Side-chain replacements in a minibinder against a DUF722 domain-containing protein

The target is a DUF722 domain-containing protein from Lactobacillales.

Target sequence: MKKSNFKYIEDLIRKHRYIEQIINKRVNELMAPYREDVDQNIGGSSGGFISNTTEKMALIVSEDLQLKHIKAVDSILTKIIDNLPEEHRKIIELRYWSKRRNITWAWVSMHSCYSERACYKIRDKVVMDIYDQMIEKGLIVQF

Starting binder sequence: SNALFAAGGGFSEENRRQYMELRRDFLQRLRELRASGQASPEAIRALVQQYNRDIDDWVEAIVQ

The two are predicted to dock like this:
């Protein structure tokens, strides 16, 4: 696995904790131009407001491949992380989702039942499993 | 950078082809609905909702 793909998957793991916020932000970005238009058009008859603008807003959200990709990849992450042994999942939690800054694998080792070397092996396995699933399912584009 | 990884993290060509087929089928059905004279707001909404379900089913099939 290339170093860039490894770092990308680590970034996905970091963002997994905040995935709903990321999804909501994308939806709001997609809706913002049409929301302004809809507010300006409210003065007409009710029959006139069931219009192409409403249809377009629904289509834009439905067709947004970036949003669908985010959800698909997060589904893979959820499956793999939820199936980890509890002690392995703790390693991921300590490294990627701690509120502390500058978390090192040495610090993770100190707060777990694993040597630093074992922590690296657990990380590498999780990242590789995610990568293998993403490749198999066509969710990562090779360069 | 995250921009580079976002470009590399997209759907494969085959997945995009499948999506484009769903989109093509939806647009064809929408065109037929409008040509029929039965394109009420309720009918259009139902067609969009079915398209959204088809896209969700497509994503589920990918990740299963």
């Amino acid at each position: 696995m290339k170093k860039s793909n490894f770092k990308y998957i680590e970034d996905l793991i970091r963002k997994h904790r905040y995935i709903e916020q990321i999804i909501n932000k994308r939806v709001n970005e997609l809706m913002a131009p049409y929301r302004e238009d809809v507010d300006q058009n409210i003065g007409g008859s009710s029959g006139g407001f069931i219009s192409n603008t409403t249809e377009k807003m629904a289509l834009i959200v439905s067709e947004d491949l970036q949003l669908k990709h985010i959800k698909a990849v997060d589904s893979i992450l959820t499956k793999i992380i939820d199936n980890l042994p509890e002690e392995h999942r703790k390693i991921i939690e300590l490294r990627y989702w701690s509120k502390r800054r500058n978390i090192t694998w040495a610090w993770v080792s100190m707060h777990s039942c694993y040597s630093e070397r074992a922590c690296y092996k657990i990380r590498d396995k999780v990242v590789m499993d995610i990568y293998d699933q993403m490749i198999e399912k066509g969710l990562i584009v090779q360069f | 950078s995250n921009a580079l990884f976002a470009a590399g993290g997209g759907f494969s060509e085959e997945n995009r082809r499948q999506y484009m087929e769903l989109r093509r089928d939806f647009l064809q059905r929408l065109r037929e609905l409008r040509a029929s004279g039965q394109a009420s707001p309720e009918a259009i909404r139902a067609l969009v909702q079915q398209y959204n379900r088809d896209i969700d089913d497509w994503v589920e099939a990918i990740v299963q």

Every statement about binding, like every structure, comes from prediction rather than measurement.

Changing binder Ile62 to Asp is predicted to weaken binding greatly. The isoleucine, in helix 2, rests against target Lys137 and Leu139, and the variant cannot be placed reliably. A short, charged side chain probably suits this nonpolar contact poorly. The starting design remains the current lead.

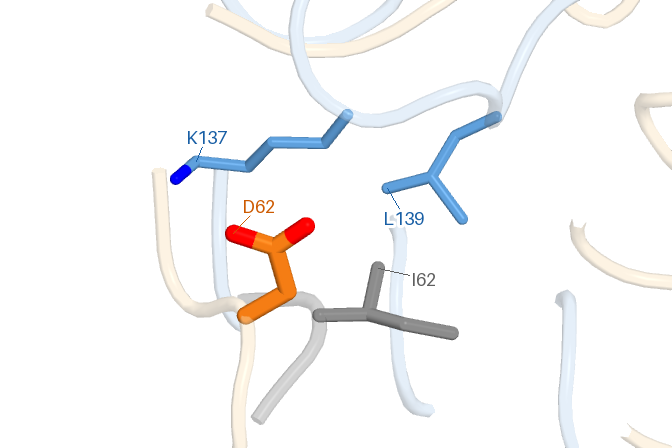
Ile62 to Asp overlaid on the earlier pose, with the old side chain gray, the new one orange, and target Lys137 and Leu139 blue. Dashes in these pictures mark polar contacts in a single prediction; the description keeps to bonds found in a majority of the models.

Replacing binder Asn15 with Arg leaves predicted binding about the same. This helix 1 asparagine hydrogen-bonds to the backbone of target Lys137 and Gly138. Arginine keeps the first bond and lies against Gly138, apparently an even exchange.

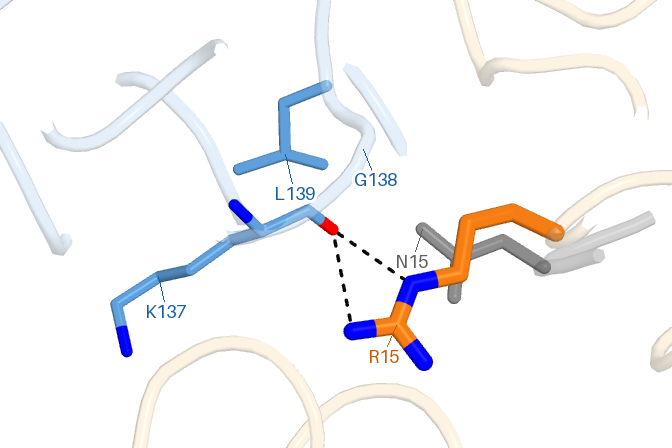
Asn15 to Arg, with target Lys137, Gly138 and Leu139.

Arg34 to Tyr, in binder helix 1, is computed to be neutral. The arginine has no steady partner, whereas tyrosine meets target Phe49 and hydrogen-bonds to its backbone. Binder Leu30 also reaches Phe49, yet the added contacts bring no evident benefit.

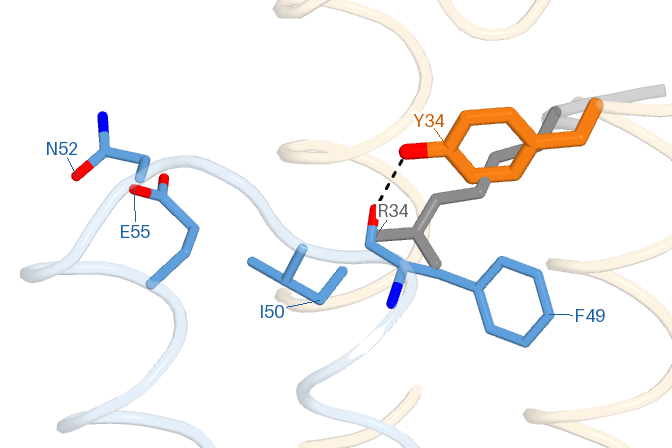
Arg34 to Tyr, with target Phe49, Ile50, Asn52 and Glu55.

Together, the binder replacements Leu4 to Ala, Asn15 to Ser and Leu30 to Ser are computed to be strongly unfavorable. No dependable pose emerges. Of the three original residues, only Asn15 steadily contacts the target. Serine may be too short to keep its hydrogen bonds, but that replacement is not tested alone.

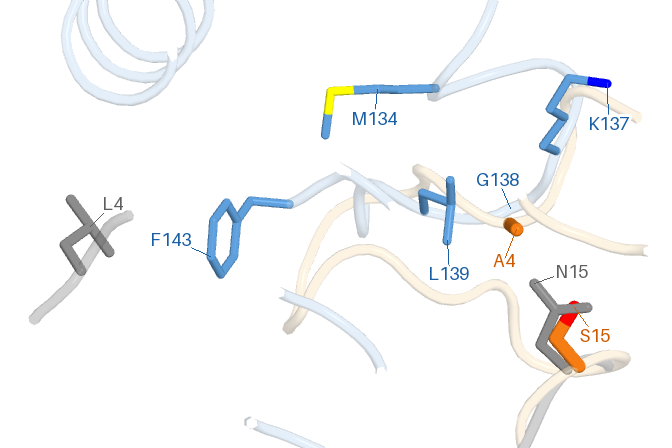
Asn15 to Ser and Leu4 to Ala on the earlier pose, with target Lys137, Gly138 and Phe143.

With binder Phe11 changed to Ile, predicted binding weakens sharply. The ring extends from a loop to target Leu65, Lys68, His69 and Leu139, and the variant's placement is uncertain. Since isoleucine is also hydrophobic, the ring's size and flat shape probably matter.

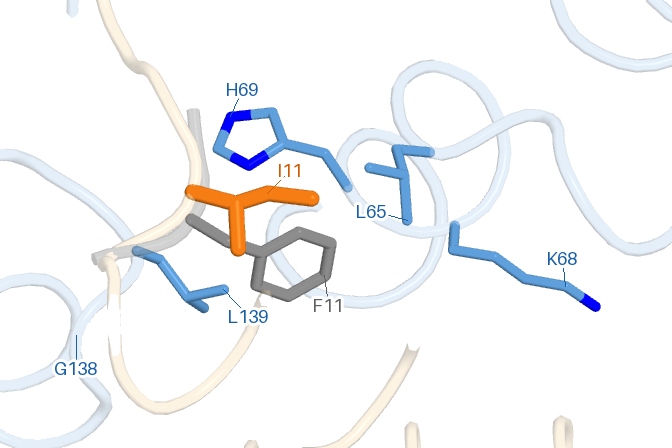
Phe11 to Ile, with target Leu65, Lys68, His69 and Leu139.

A binder variant combining Arg16 to Asn, Tyr19 to Ser and Val48 to Lys is predicted to bind far more weakly. Tyr19 lies against target Glu63 and Leu65 and hydrogen-bonds to the Glu63 backbone, while the other two residues only graze the target. Losing the tyrosine is a plausible cause, but the effects cannot be separated and the variant has no reliable pose.

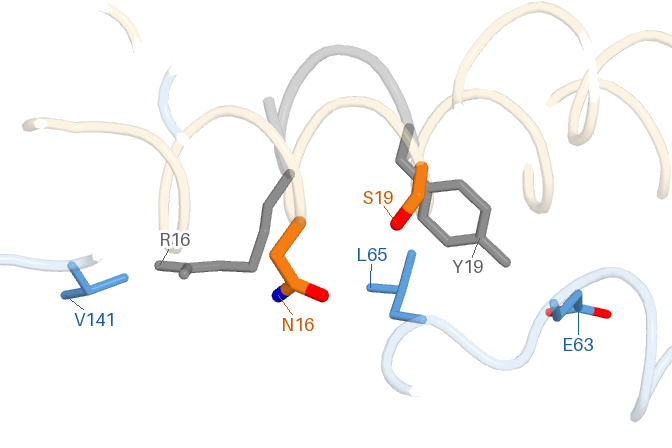
Tyr19 to Ser and Arg16 to Asn on the earlier pose, with target Glu63, Leu65 and Val141.

Binder Phe11 to Lys is computed to be highly unfavorable. The binding mode is unresolved, but a flexible, positive side chain seems a poor substitute for a ring lying among target Leu65, Leu139 and the positively charged Lys68.

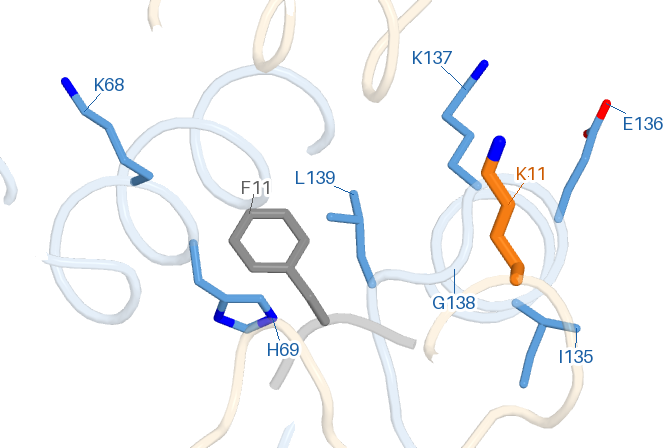
Phe11 to Lys on the earlier pose, with target Lys68, His69 and Leu139.

Tyr51 to Arg, in binder helix 2, is predicted to weaken binding. Tyrosine sits against target Leu59 and Glu63. Arginine forms a salt bridge with Glu63 but leaves Leu59, suggesting that the charge pair does not repay the lost packing.

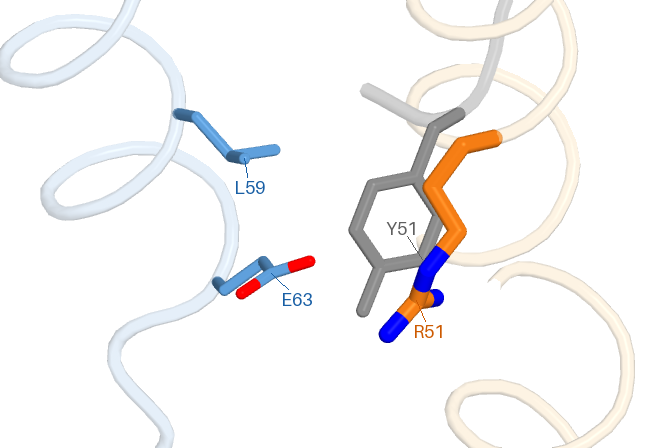
Tyr51 to Arg, with target Leu59 and Glu63.

Replacing binder Phe11 with Thr greatly weakens predicted binding. The complex cannot be modelled with confidence. Small, polar threonine presumably cannot span target Leu65, His69 and Leu139, and like isoleucine and lysine it lacks an aromatic face.

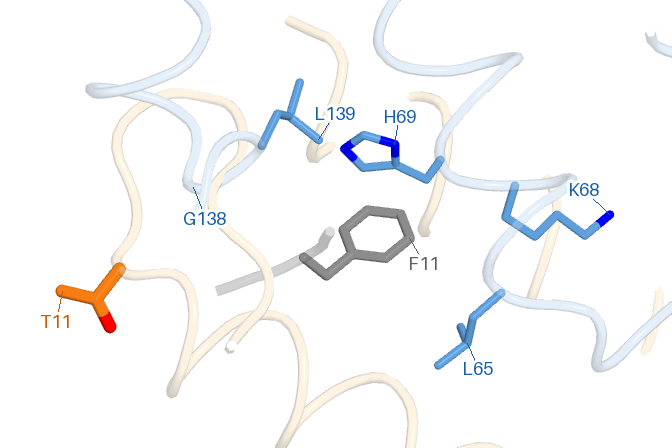
Phe11 to Thr on the earlier pose, with target Leu65, Lys68, His69 and Leu139.

Ile55 to Glu, in binder helix 2, is computed to be unfavorable. Isoleucine touches target Ser62 and Lys68. Glutamate stays against Lys68 and forms a salt bridge with it, but loses Ser62. The cost of partly burying a carboxylate may outweigh the new attraction.

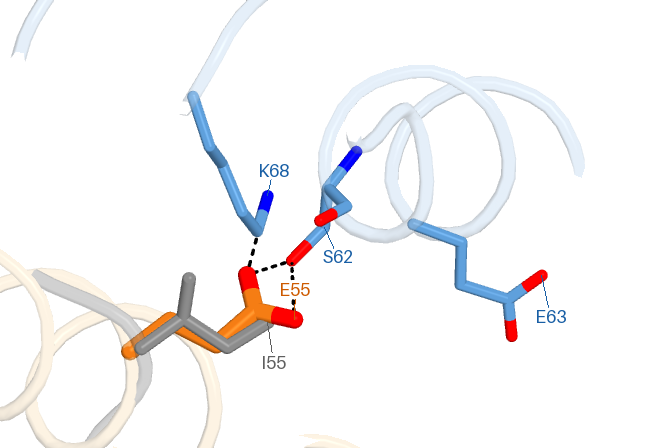
Ile55 to Glu, with target Ser62, Glu63 and Lys68.

Changing binder Leu27 to Arg is predicted to strengthen binding. The helix 1 leucine has no steady partner, whereas the longer, polar arginine hydrogen-bonds to target Ser46, which may account for the gain. Elsewhere, binder Arg34 meets target Phe49, and target Glu63 gains a hydrogen bond from binder Tyr51 while losing its salt bridge with binder Arg23. This variant becomes the current lead.

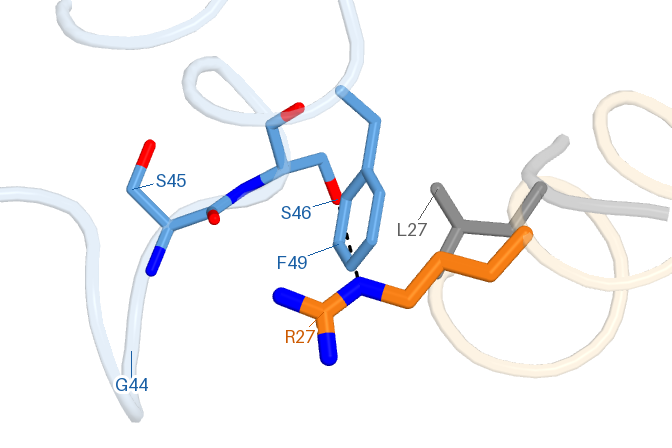
Leu27 to Arg, with target Gly44, Ser45, Ser46 and Phe49.

Binder Ile62 to Phe is computed to be strongly unfavorable. Isoleucine's contact with target Lys137 and Leu139 gives way to an uncertain pose. Taken with the aspartate variant, this suggests that the site selects for size and shape as well as nonpolar character.

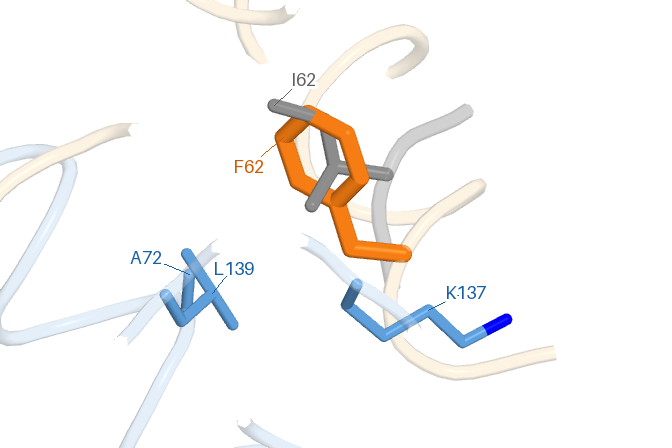
Ile62 to Phe, with target Ala72, Lys137 and Leu139.

With Arg23 changed to Glu in binder helix 1, predicted binding is much weaker. In the current lead, the arginine only brushes target Gly44, Ser46 and Glu63. Glutamate puts a negative charge near Glu63, so repulsion is a likely cause. Binder Ile62 also loses contact with target Lys137.

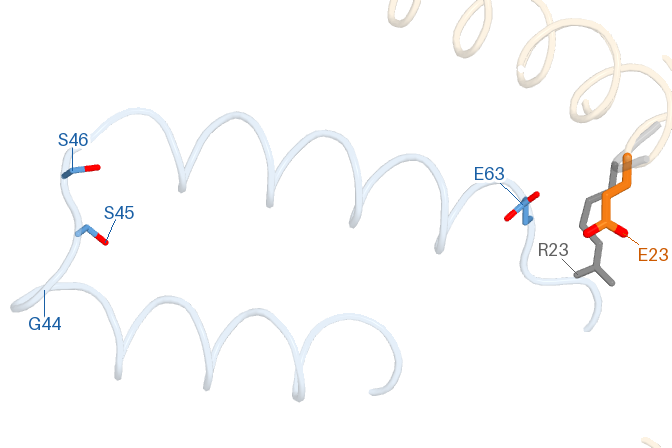
Arg23 to Glu, with target Gly44, Ser46 and Glu63.

Val63 to Thr, at the end of binder helix 2, is predicted to weaken binding greatly. Threonine still touches target Ala72, but the backbone hydrogen bond to target Lys79 disappears. Binder Trp58 also parts from target Leu65, and binder Ile62 from target Lys137 and Leu139. Exchanging a methyl group for a hydroxyl seems to loosen this whole end of the helix.

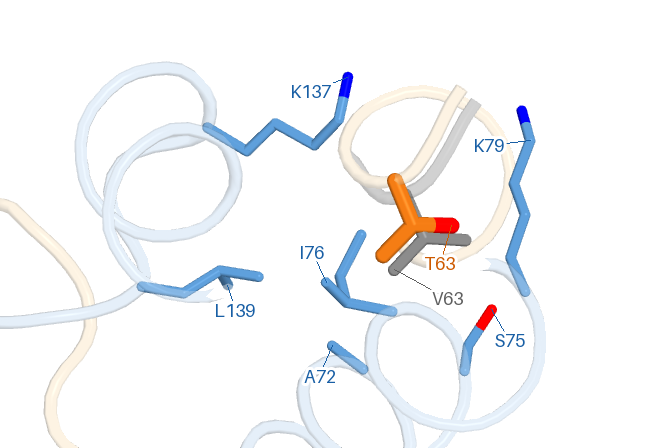
Val63 to Thr, with target Ala72, Ser75, Ile76 and Lys79.

Asn52 to Ile, in binder helix 2, is computed to be favorable. A hydrogen bond to target Ser62 is exchanged for packing against target Ala58 and Ser62, whose small side chains probably leave room for a branched, nonpolar neighbor. The replacement joins Arg27 in the current lead.

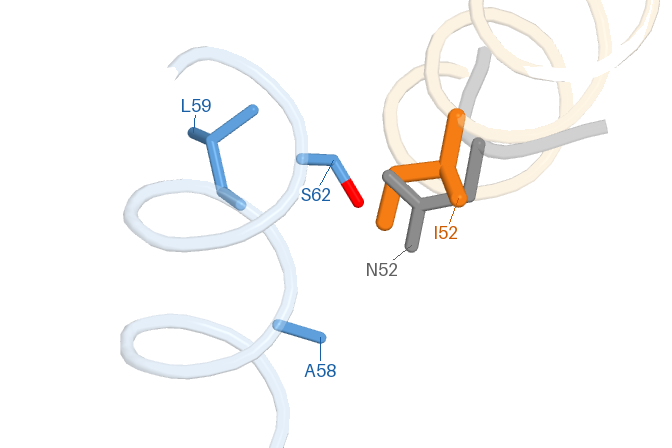
Asn52 to Ile, with target Ala58, Leu59 and Ser62.

Together, the binder replacements Phe5 to Ala, Arg16 to Tyr and Tyr51 to His are predicted to strengthen binding. Position 5 has no steady contact before or after. Tyr16 gains packing against target Leu65, while His51 keeps the hydrogen bond to target Glu63 without tyrosine's packing. The pose shifts, restoring the salt bridge from binder Arg23 to Glu63 and bringing binder Leu30 against target Phe49. No single replacement can be credited, and all three enter the current lead.

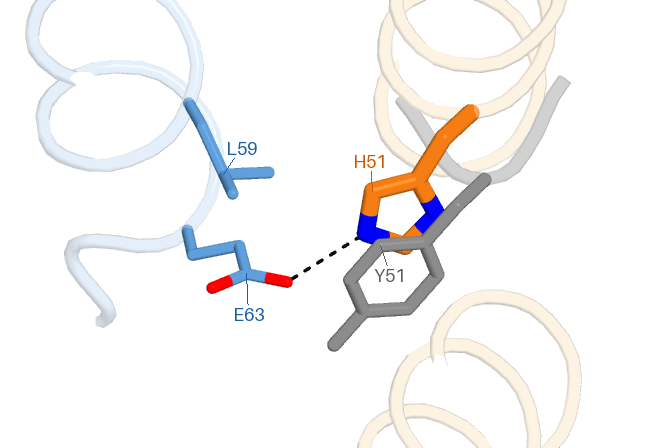
Tyr51 to His, with target Leu59 and Glu63.

Replacing binder Leu4 with Glu makes little difference to predicted binding. This loop leucine has no lasting contact, and glutamate only skims target Phe143, consistent with a peripheral position.

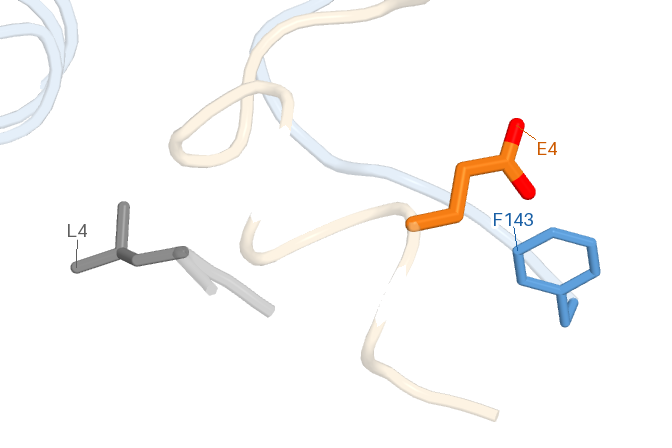
Leu4 to Glu, with the old binder overlaid on the new pose and target Phe143 drawn.

A binder variant combining Tyr16 to Trp, Arg34 to Phe and Arg45 to Glu is computed to be neutral. Trp16 and Phe34 make only faint contact with target Leu65 and Phe49, respectively, and the hydrogen bond to the Phe49 backbone is lost. At position 45, a salt bridge with target Glu55 becomes a meeting of like charges. The contacts do not explain why these losses are tolerated.

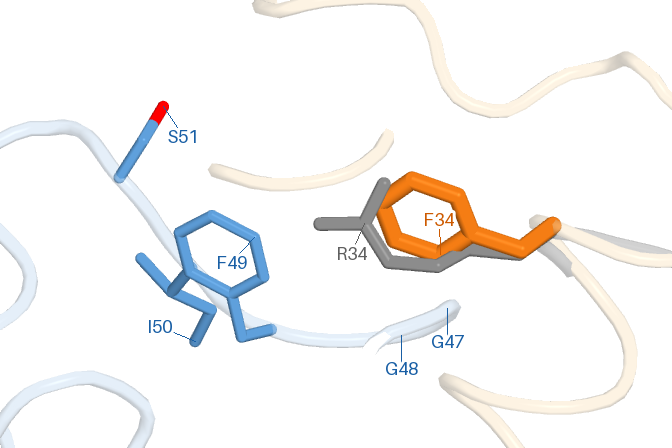
Arg34 to Phe, with target Gly48, Phe49 and Ile50.

Binder Leu4 to His leaves predicted binding essentially unchanged. Neither side chain holds a target contact, and binder Leu30 merely trades target Phe49 for Gly47. The current lead is retained.

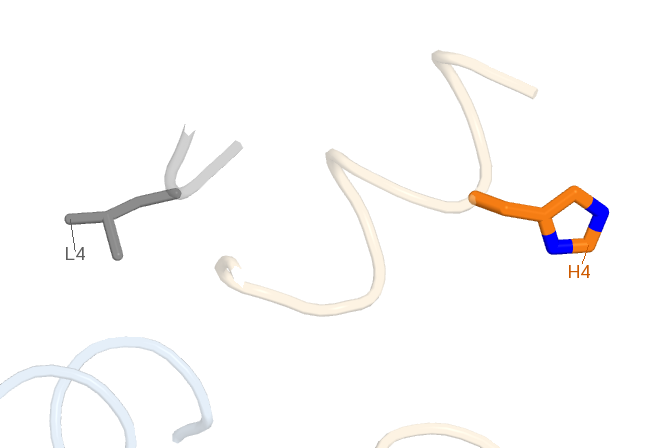
Leu4 to His, with the old binder overlaid on the new pose.

The best design overall carries Phe5 to Ala, Arg16 to Tyr, Leu27 to Arg, Tyr51 to His and Asn52 to Ile. Its interface is modelled with confidence, and its predicted binding is far stronger than that of the starting design.

Final binder sequence: SNALAAAGGGFSEENYRQYMELRRDFRQRLRELRASGQASPEAIRALVQQHIRDIDDWVEAIVQ

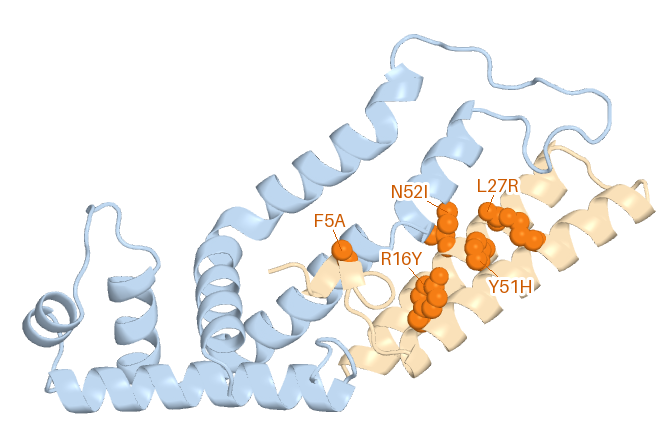
The final complex, with the target pale blue, the binder pale orange, and side chains that differ from the start as orange spheres.

For this target, the predictions favor closely fitted nonpolar contacts. These include the ring of binder Phe11 among target Leu65, Lys68, His69 and Leu139, and branched aliphatic side chains at binder positions 52, 55, 62 and 63. Around target Glu63, they favor positive charges and hydrogen-bond donors: in the final binder, Arg23 and Arg27 form salt bridges with it, and Tyr19 and His51 supply hydrogen bonds, although neither of the latter is tested alone. Binder positions 4 and 34 appear tolerant.

The binder changes to avoid, by the same predictions, are removing the ring at 11, placing an acid at 23, 55 or 62, enlarging 62 to an aromatic residue, and making 63 polar. Giving up packing for a salt bridge, as with Arg at 51 or Glu at 55, is also expected to weaken binding.